How does a small protein grip a surface that is both oily and charged? This site mixes aromatic and aliphatic side chains, which favor burial, with acidic and basic ones, which need water or a polar partner. The target is an outer membrane lipoprotein-sorting protein from Haloarculaceae, or possibly one domain of it.

Target sequence: MVRGRAVAVVALVLLAGCQGFDGGGDKTVTPAPVPTASGEGVGDADAIAERHRAALSNRSYTATAVWRVTYPNGSTGRLTDTFVVSDGPTYSYERRQRGSYPGDRDDISIYQTDDTEFVRLRAENGTTDVRTRPTTGFDDTSLSDFVRGLLDRFDLAVEQTTDRAVLTGSQHEFRTIPLPGDLRNGRNATVEATIRDGVVRQMTVSGRADHPDSGQSVGVSISLTVERVGRSEPERPAWANESAAGG

The binder is a 64-residue minibinder with three helices, starting from: MKRRFNFEFLMIFFSLVSIDDYDELFDLGEEYSDEFSKAKSDDEREEVVKRFREKVEEIKEERR

The predicted pose of the binder on its target:
Amino acid sequence: MVRGRAVAVVALVLLAGCQGFDGGGDKTVTPAPVPTASGEGVGDADAIAERHRAALSNRSYTATAVWRVTYPNGSTGRLTDTFVVSDGPTYSYERRQRGSYPGDRDDISIYQTDDTEFVRLRAENGTTDVRTRPTTGFDDTSLSDFVRGLLDRFDLAVEQTTDRAVLTGSQHEFRTIPLPGDLRNGRNATVEATIRDGVVRQMTVSGRADHPDSGQSVGVSISLTVERVGRSEPERPAWANESAAGG
Amino acid sequence: MKRRFNFEFLMIFFSLVSIDDYDELFDLGEEYSDEFSKAKSDDEREEVVKRFREKVEEIKEERR
């Protein structure tokens, strides 16, 4: 990468458009500046999330969300959601659980085509079932509401460079962080995120929460990673076939 | 016009459903996902999720 990871992309450099910079200079895609509320250094969560949604529109990508719990004795639990999104209607989704993340739940896998959604549910005892339905549209595949919701809980500082921005922040007083598994009172959180080409490429929230059963304070983290933008393709799994698609 | 699922809500939905109740809860999930997507604030989104959890619990209690 000659000028950082993103500069090869300022394709639309404002050659005659509205983007407001000198065209294809260093082949530039000069990454759009991260929106700020007032002057340098203060992030605007709504604007960042909208830019994220717009940048991923009609693009393929892989998005991974991970929730982690760390117990006082050092043991951990992890819940991982992976979305593989094509530039068309096809996507896949998978949830995996490792260790002791709170809550009983089935493993979930989804494969969706332009007309059929295949869902596989697997219970803890190994029982599996596959459902099919006509494809339901998605309002927001980019997870922009997830990005907005998390960032909106923080006072955001923005450090902008030529090819990316780094956000850091501390949680607003009285705003809790939502967490799956009935973990409650997400608190004392900090955030760090990296934005390139309008997309939140990595975001990590770290803090504390209360365990739903014992009430004990546990460490928690939430991460989002978006990668393979423009280079992602979901594969049809063996369990999503015509016989399961009975319709 | 069609209902749409929000990916964030999908993550919540699959935290709550199982093989035994997927078919019963899916349409409800789509309805609440639509409401979640239309919410204008984090407080509204949290309230949608809270109501959905409560409705799911009611349905599960009726079954056993």

All structures and binding changes here are computed predictions, not measurements. Each candidate makes its replacements in the best design so far and is compared with it.

Is F to Y at binder position 7 worth making, together with E to R at position 46?

Result: Not for binding; little change is expected, and neither is kept. In the first helix, F7 nestles among the target's F83, V85, Y91, F138, T141 and L143. Tyrosine sits differently, hydrogen bonding to the target's W67 and D81. In the third helix, R46 gives up a salt bridge to the target's R153 and lies near the like-charged R175. Gains and losses may cancel.

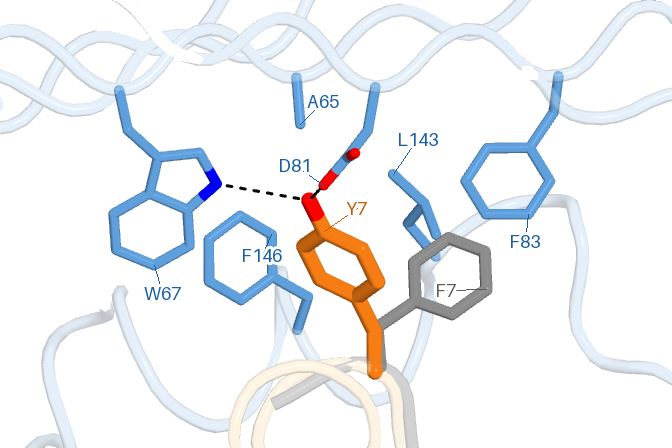
F to Y at position 7 near the target's W67, D81 and F83, with the old side chain gray, the new one orange and target residues blue. Throughout, dashed lines are the polar contacts of just the one model drawn; a bond that most other predictions lack is treated as absent in the text.

What is the predicted consequence of S to L at position 33?

Result: Reduced binding is predicted, so serine stays. Neither side chain makes steady target contact from this spot in the second helix. Yet the binder shifts, and its L10 leaves the target's Y93. The effect seems indirect, and the contacts do not reveal its cause.

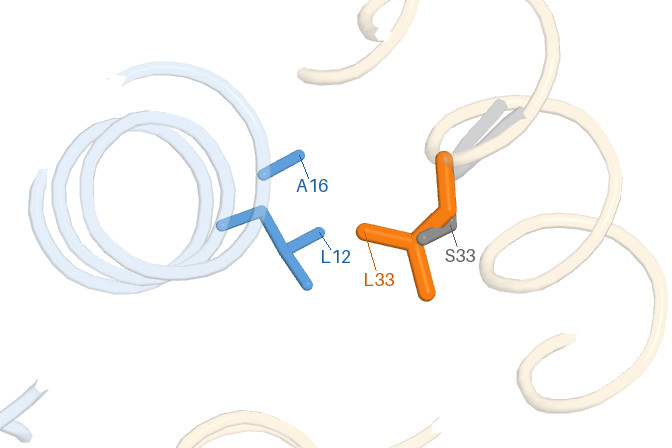
S to L at position 33, with the target's L12 and A16.

Is weaker binding predicted for R to K at position 4 with D to N at position 42?

Result: No, better binding is predicted, and both are carried forward. In the opening loop, K4 still lies along the target's G137, F138 and D139, though without arginine's salt bridge to D139. In the third helix, D42 sits near the target's like-charged D152, whereas neutral N42 hydrogen bonds to the backbone of G149 and touches R153. Relief of repulsion is plausible, but neither replacement is tested alone.

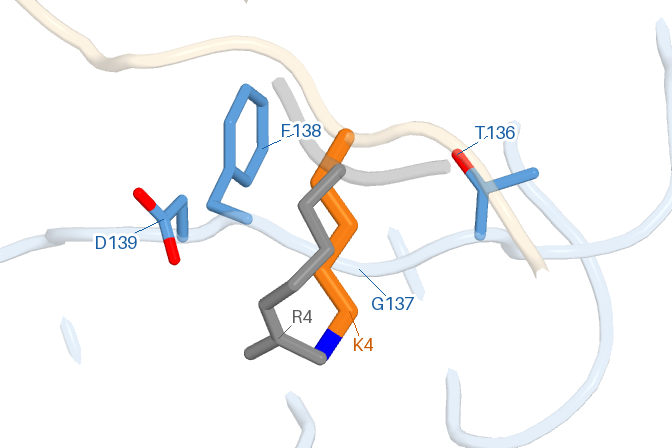
R to K at position 4, beside the target's T136 through D139.

Should M to L at position 11, paired with F to Y at position 14, be avoided?

Result: Yes, predicted binding drops, and the pair is discarded. In the first helix, M11 reaches the target's W67, D81, F83 and F146, while F14 rests against Y93, I108 and I110. Branched leucine loses D81, both positions lose backbone hydrogen bonds to the target's R95, and the binder moves. Leucine's shape or tyrosine's added hydroxyl could be responsible.

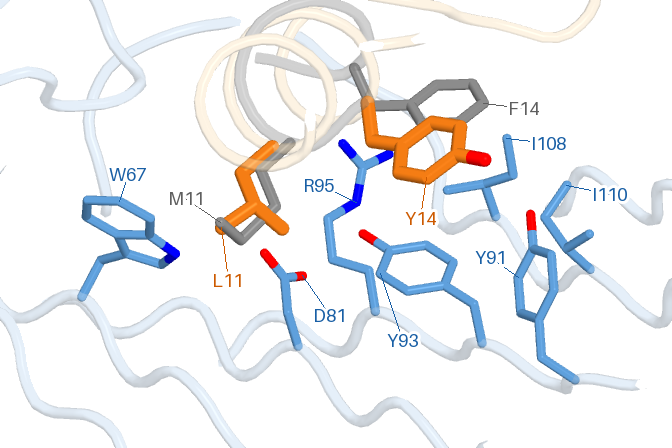
M to L at position 11 and F to Y at position 14, near the target's W67, Y93 and R95.

Is L to H at position 10 worth making?

Result: Probably not; binding is predicted to fall, so leucine stays. From the first helix, L10 touches the target's Y93, I110 and F138, and histidine retains only F138. A polar ring is probably a poor match for this hydrophobic patch.

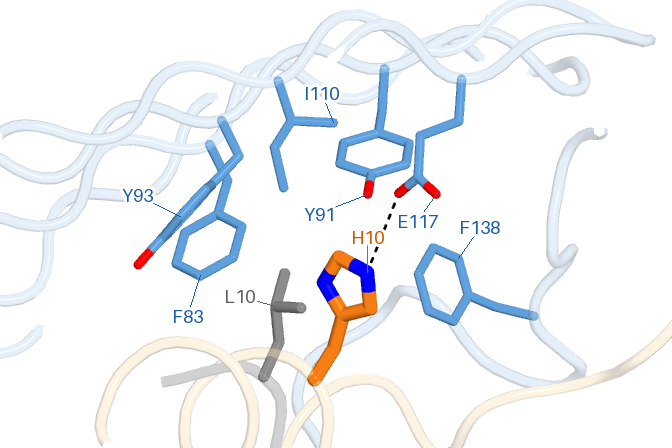
L to H at position 10, with the target's Y93, I110 and F138.

What does M to Y at position 11 mean for predicted binding?

Result: Predicted binding is greatly reduced, and methionine stays. Tyrosine touches the target's W67 and R95 but loses D81, F83, F146 and the backbone hydrogen bond to R95. Together with the leucine candidate, this suggests that the space suits a slender, flexible chain better than a branch or a rigid ring.

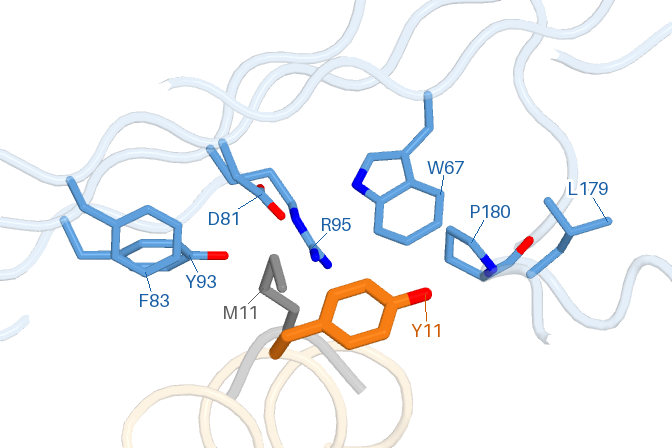
M to Y at position 11, among the target's W67, D81, F83 and R95.

Is L to Y at position 16 expected to weaken binding?

Result: No, stronger binding is expected, and Y16 is carried forward. Neither residue at this first-helix position touches the target steadily, so the contacts leave the gain unexplained.

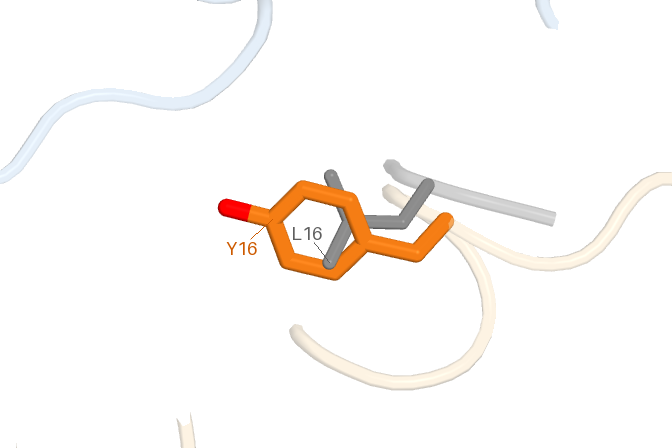
L to Y at position 16, with no target residue close enough to draw.

Should one steer clear of F to M at position 5 with L to P at position 10?

Result: Yes, modelled binding drops, and the pair is not kept. In the opening loop, M5 still touches the target's F138 but lacks the backbone hydrogen bond from F5 to D139. P10 loses leucine's hold on the target's Y93, I110 and F138, and the binder shifts. Proline has no amide hydrogen to donate within a helix, making it a suspect, though this pair cannot settle the matter.

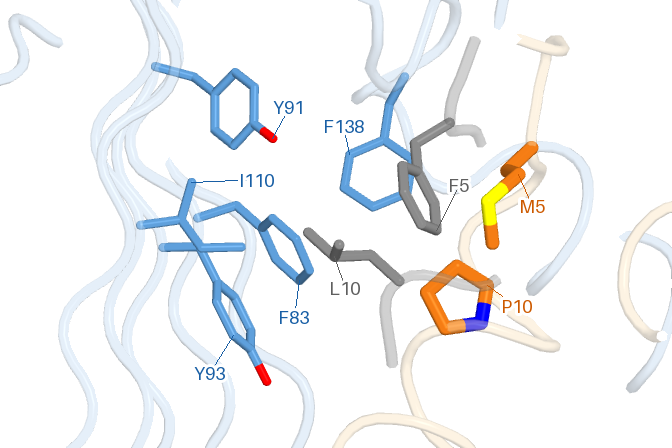
F to M at position 5 and L to P at position 10, near the target's Y93, I110 and F138.

Is F to Y at position 26 worthwhile?

Result: Not for binding; no real change is expected, so phenylalanine stays. Either ring lies against the target's R133 from the second helix, and tyrosine adds a hydrogen bond to E117. That bond may only repay the hydroxyl's lost contact with water, or be offset as the binder's F14 loses the target's R95.

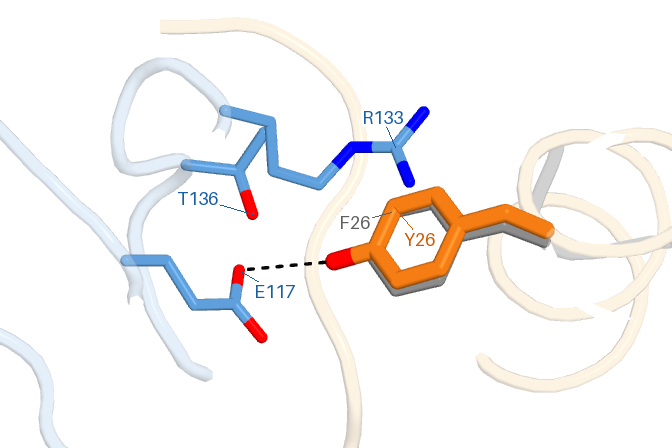
F to Y at position 26, beside the target's E117 and R133.

What is the predicted effect of L to P at position 10 combined with F to Y at position 26?

Result: Computed binding is greatly reduced, and neither is kept. Y26 still meets the target's R133, but P10 has no steady contact and the binder settles differently. Since Y26 alone is about neutral in this same design, proline is the likely cause, through lost hydrophobic contact, a distorted helix or both.

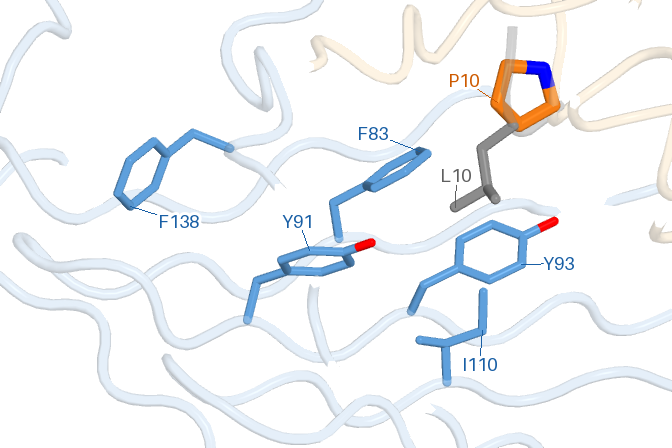
L to P at position 10, with the target's Y93, I110 and F138.

Would weaker binding be predicted for F to S at position 5 with F to E at position 36?

Result: Yes, much weaker binding is predicted, and both are discarded. S5 only grazes the target's F138 and loses the backbone hydrogen bond to D139. In the second helix, F36 brushes the target's D145, while E36 has no steady contact, and the whole binder repositions. Trading two large hydrophobic residues for polar ones may unsettle the binder's own structure as well as the interface.

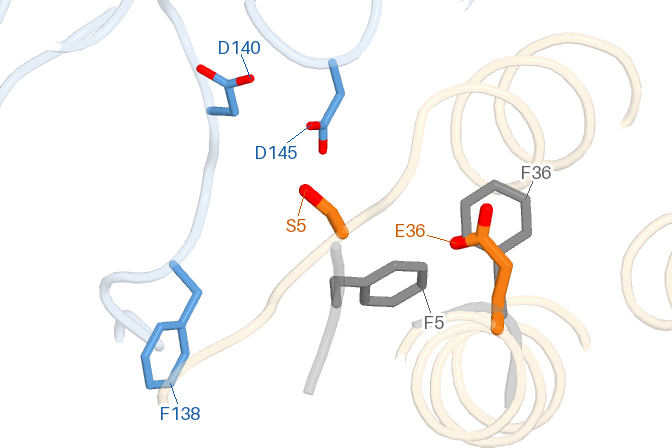
F to S at position 5 and F to E at position 36, near the target's F138, D140 and D145.

Should N to H at position 6, together with F to I at position 36, be avoided?

Result: Yes, predicted binding drops sharply, so neither is kept. Just before the first helix, N6 hydrogen bonds to the target's D145, which histidine hardly reaches. I36 loses phenylalanine's faint contact with D145, and the binder shifts. The missing bond may matter, but this candidate and the previous one both remove F36, which could support the binder's fold.

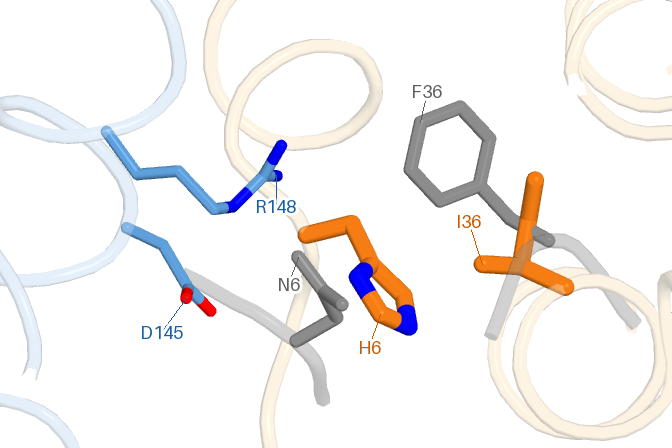
N to H at position 6 and F to I at position 36, with the target's D145 and R148.

Is F to M at position 5 worth pairing with I to V at position 59?

Result: Probably, yes. A gain in binding is predicted, and both are carried forward. M5 gives up contact with the target's F138 but keeps the backbone hydrogen bond to D139, and the binder's F7 now bonds to the backbone of D139 instead of D140. Position 59, in the third helix, has no steady target contact with either residue. The credit cannot be divided, but position 5 evidently need not be aromatic.

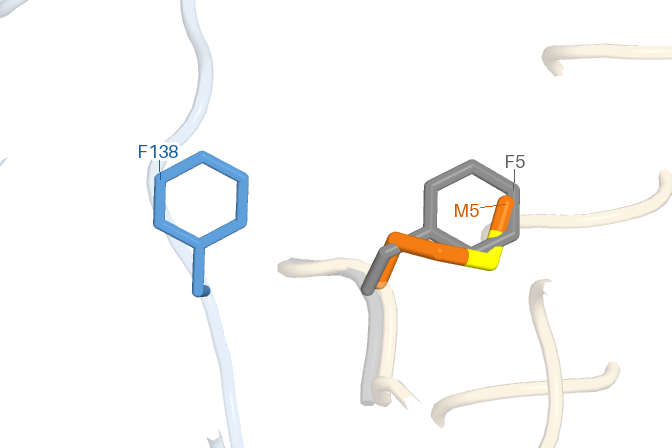
F to M at position 5, beside the target's F138.

What binding consequence is predicted for R to K at position 3 with D to E at position 34?

Result: Modelled binding is essentially unaltered, and the best design so far stands. Either basic residue in the opening loop just skims the target's T136, and neither acid in the second helix makes steady contact. Preserving charge at such peripheral positions plausibly changes little.

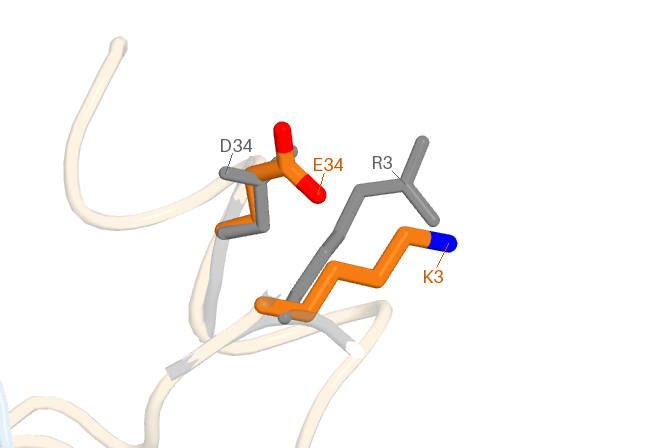
R to K at position 3 and D to E at position 34, with no target residue close enough to draw.

With M5 and V59 in place, is weaker binding expected from L to P at position 10 with F to Y at position 26?

Result: Yes, much weaker binding is expected, and the pair is again discarded. Y26 stays against the target's R133, but P10 loses Y93 and I110. The binder shifts, and its M5 and N6 lose their hydrogen bonds to the target's D139 and D145. Proline again seems to disturb more than its own position.

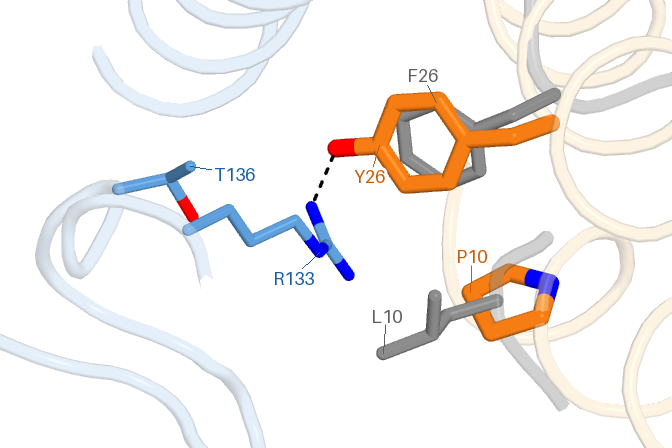
F to Y at position 26 and L to P at position 10, with the target's R133 and T136.

Should R to K at position 3 with F to Y at position 26 be avoided?

Result: Not necessarily; the pair is predicted to be neutral, and it is not kept. K3 makes a backbone hydrogen bond with the target's T136, and Y26 bonds to E117. Meanwhile the binder's M5 and N6 lose their bonds to the target's D139 and D145, so the new bonds may merely replace old ones.

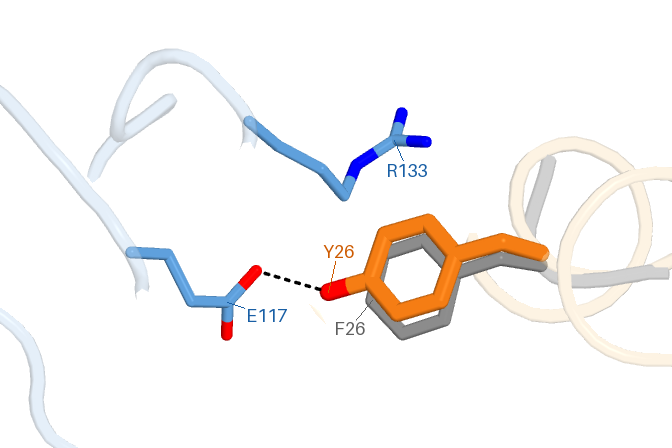
F to Y at position 26, next to the target's E117 and R133.

Is I to A at position 19 worth making, along with R to A at position 53?

Result: Probably not; binding is predicted to fall, and neither is kept. In the second helix, A19 retains the backbone hydrogen bond to the target's D106 and contact with L121, but loses isoleucine's packing against D106. In the third helix, A53 cannot form arginine's salt bridge with the target's D182. Either shortened side chain could account for the decline.

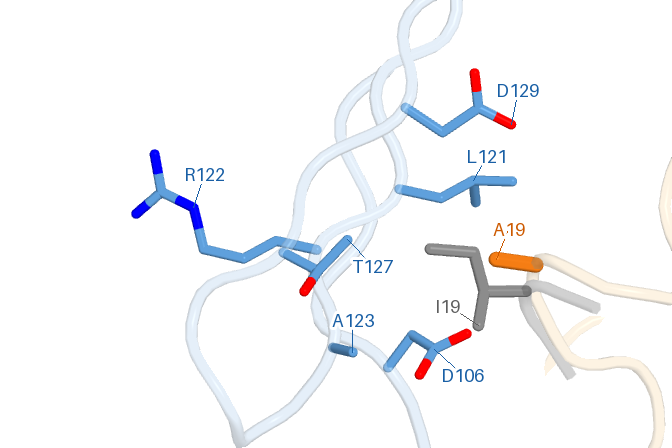
I to A at position 19, near the target's D106 and L121.

The best design overall carries R to K at position 4, F to M at position 5, L to Y at position 16, D to N at position 42 and I to V at position 59. Its interface is modelled with confidence, and it is predicted to bind far better than the starting design.

Its sequence is: MKRKMNFEFLMIFFSYVSIDDYDELFDLGEEYSDEFSKAKSNDEREEVVKRFREKVEEVKEERR

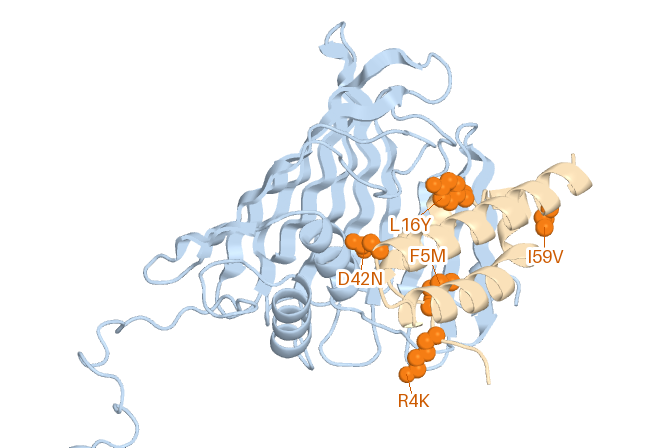
The final complex, with the target pale blue, the binder pale orange and side chains that differ from the start as orange spheres.

What does this target want from a binder? The predictions favor a hydrophobic face on the first helix: an aromatic F7 against the target's F83 and Y91, an aliphatic L10 against Y93 and I110, a flexible M11 between W67 and F146, and F14 over I108 and I110. Ahead of that helix, the favored design has backbone pairing with the target's D139 and an N6 hydrogen bond to D145.

Around this core, the predictions favor a neutral N42 near the target's D152, a substantial I19 beside L121 and a basic R53 facing D182, although each is tested only alongside another replacement. Position 26 accepts F or Y against the target's R133. The binder's D23 and D27 also form salt bridges with the target's R131 and R133, but are never varied.

The predictions argue against histidine or proline at position 10, tyrosine at position 11 and leucine at position 33, and suggest caution in replacing F36. Extra hydrogen bonds do not by themselves improve predicted binding, while positions with no steady contact, such as 16 and 33, can move it either way.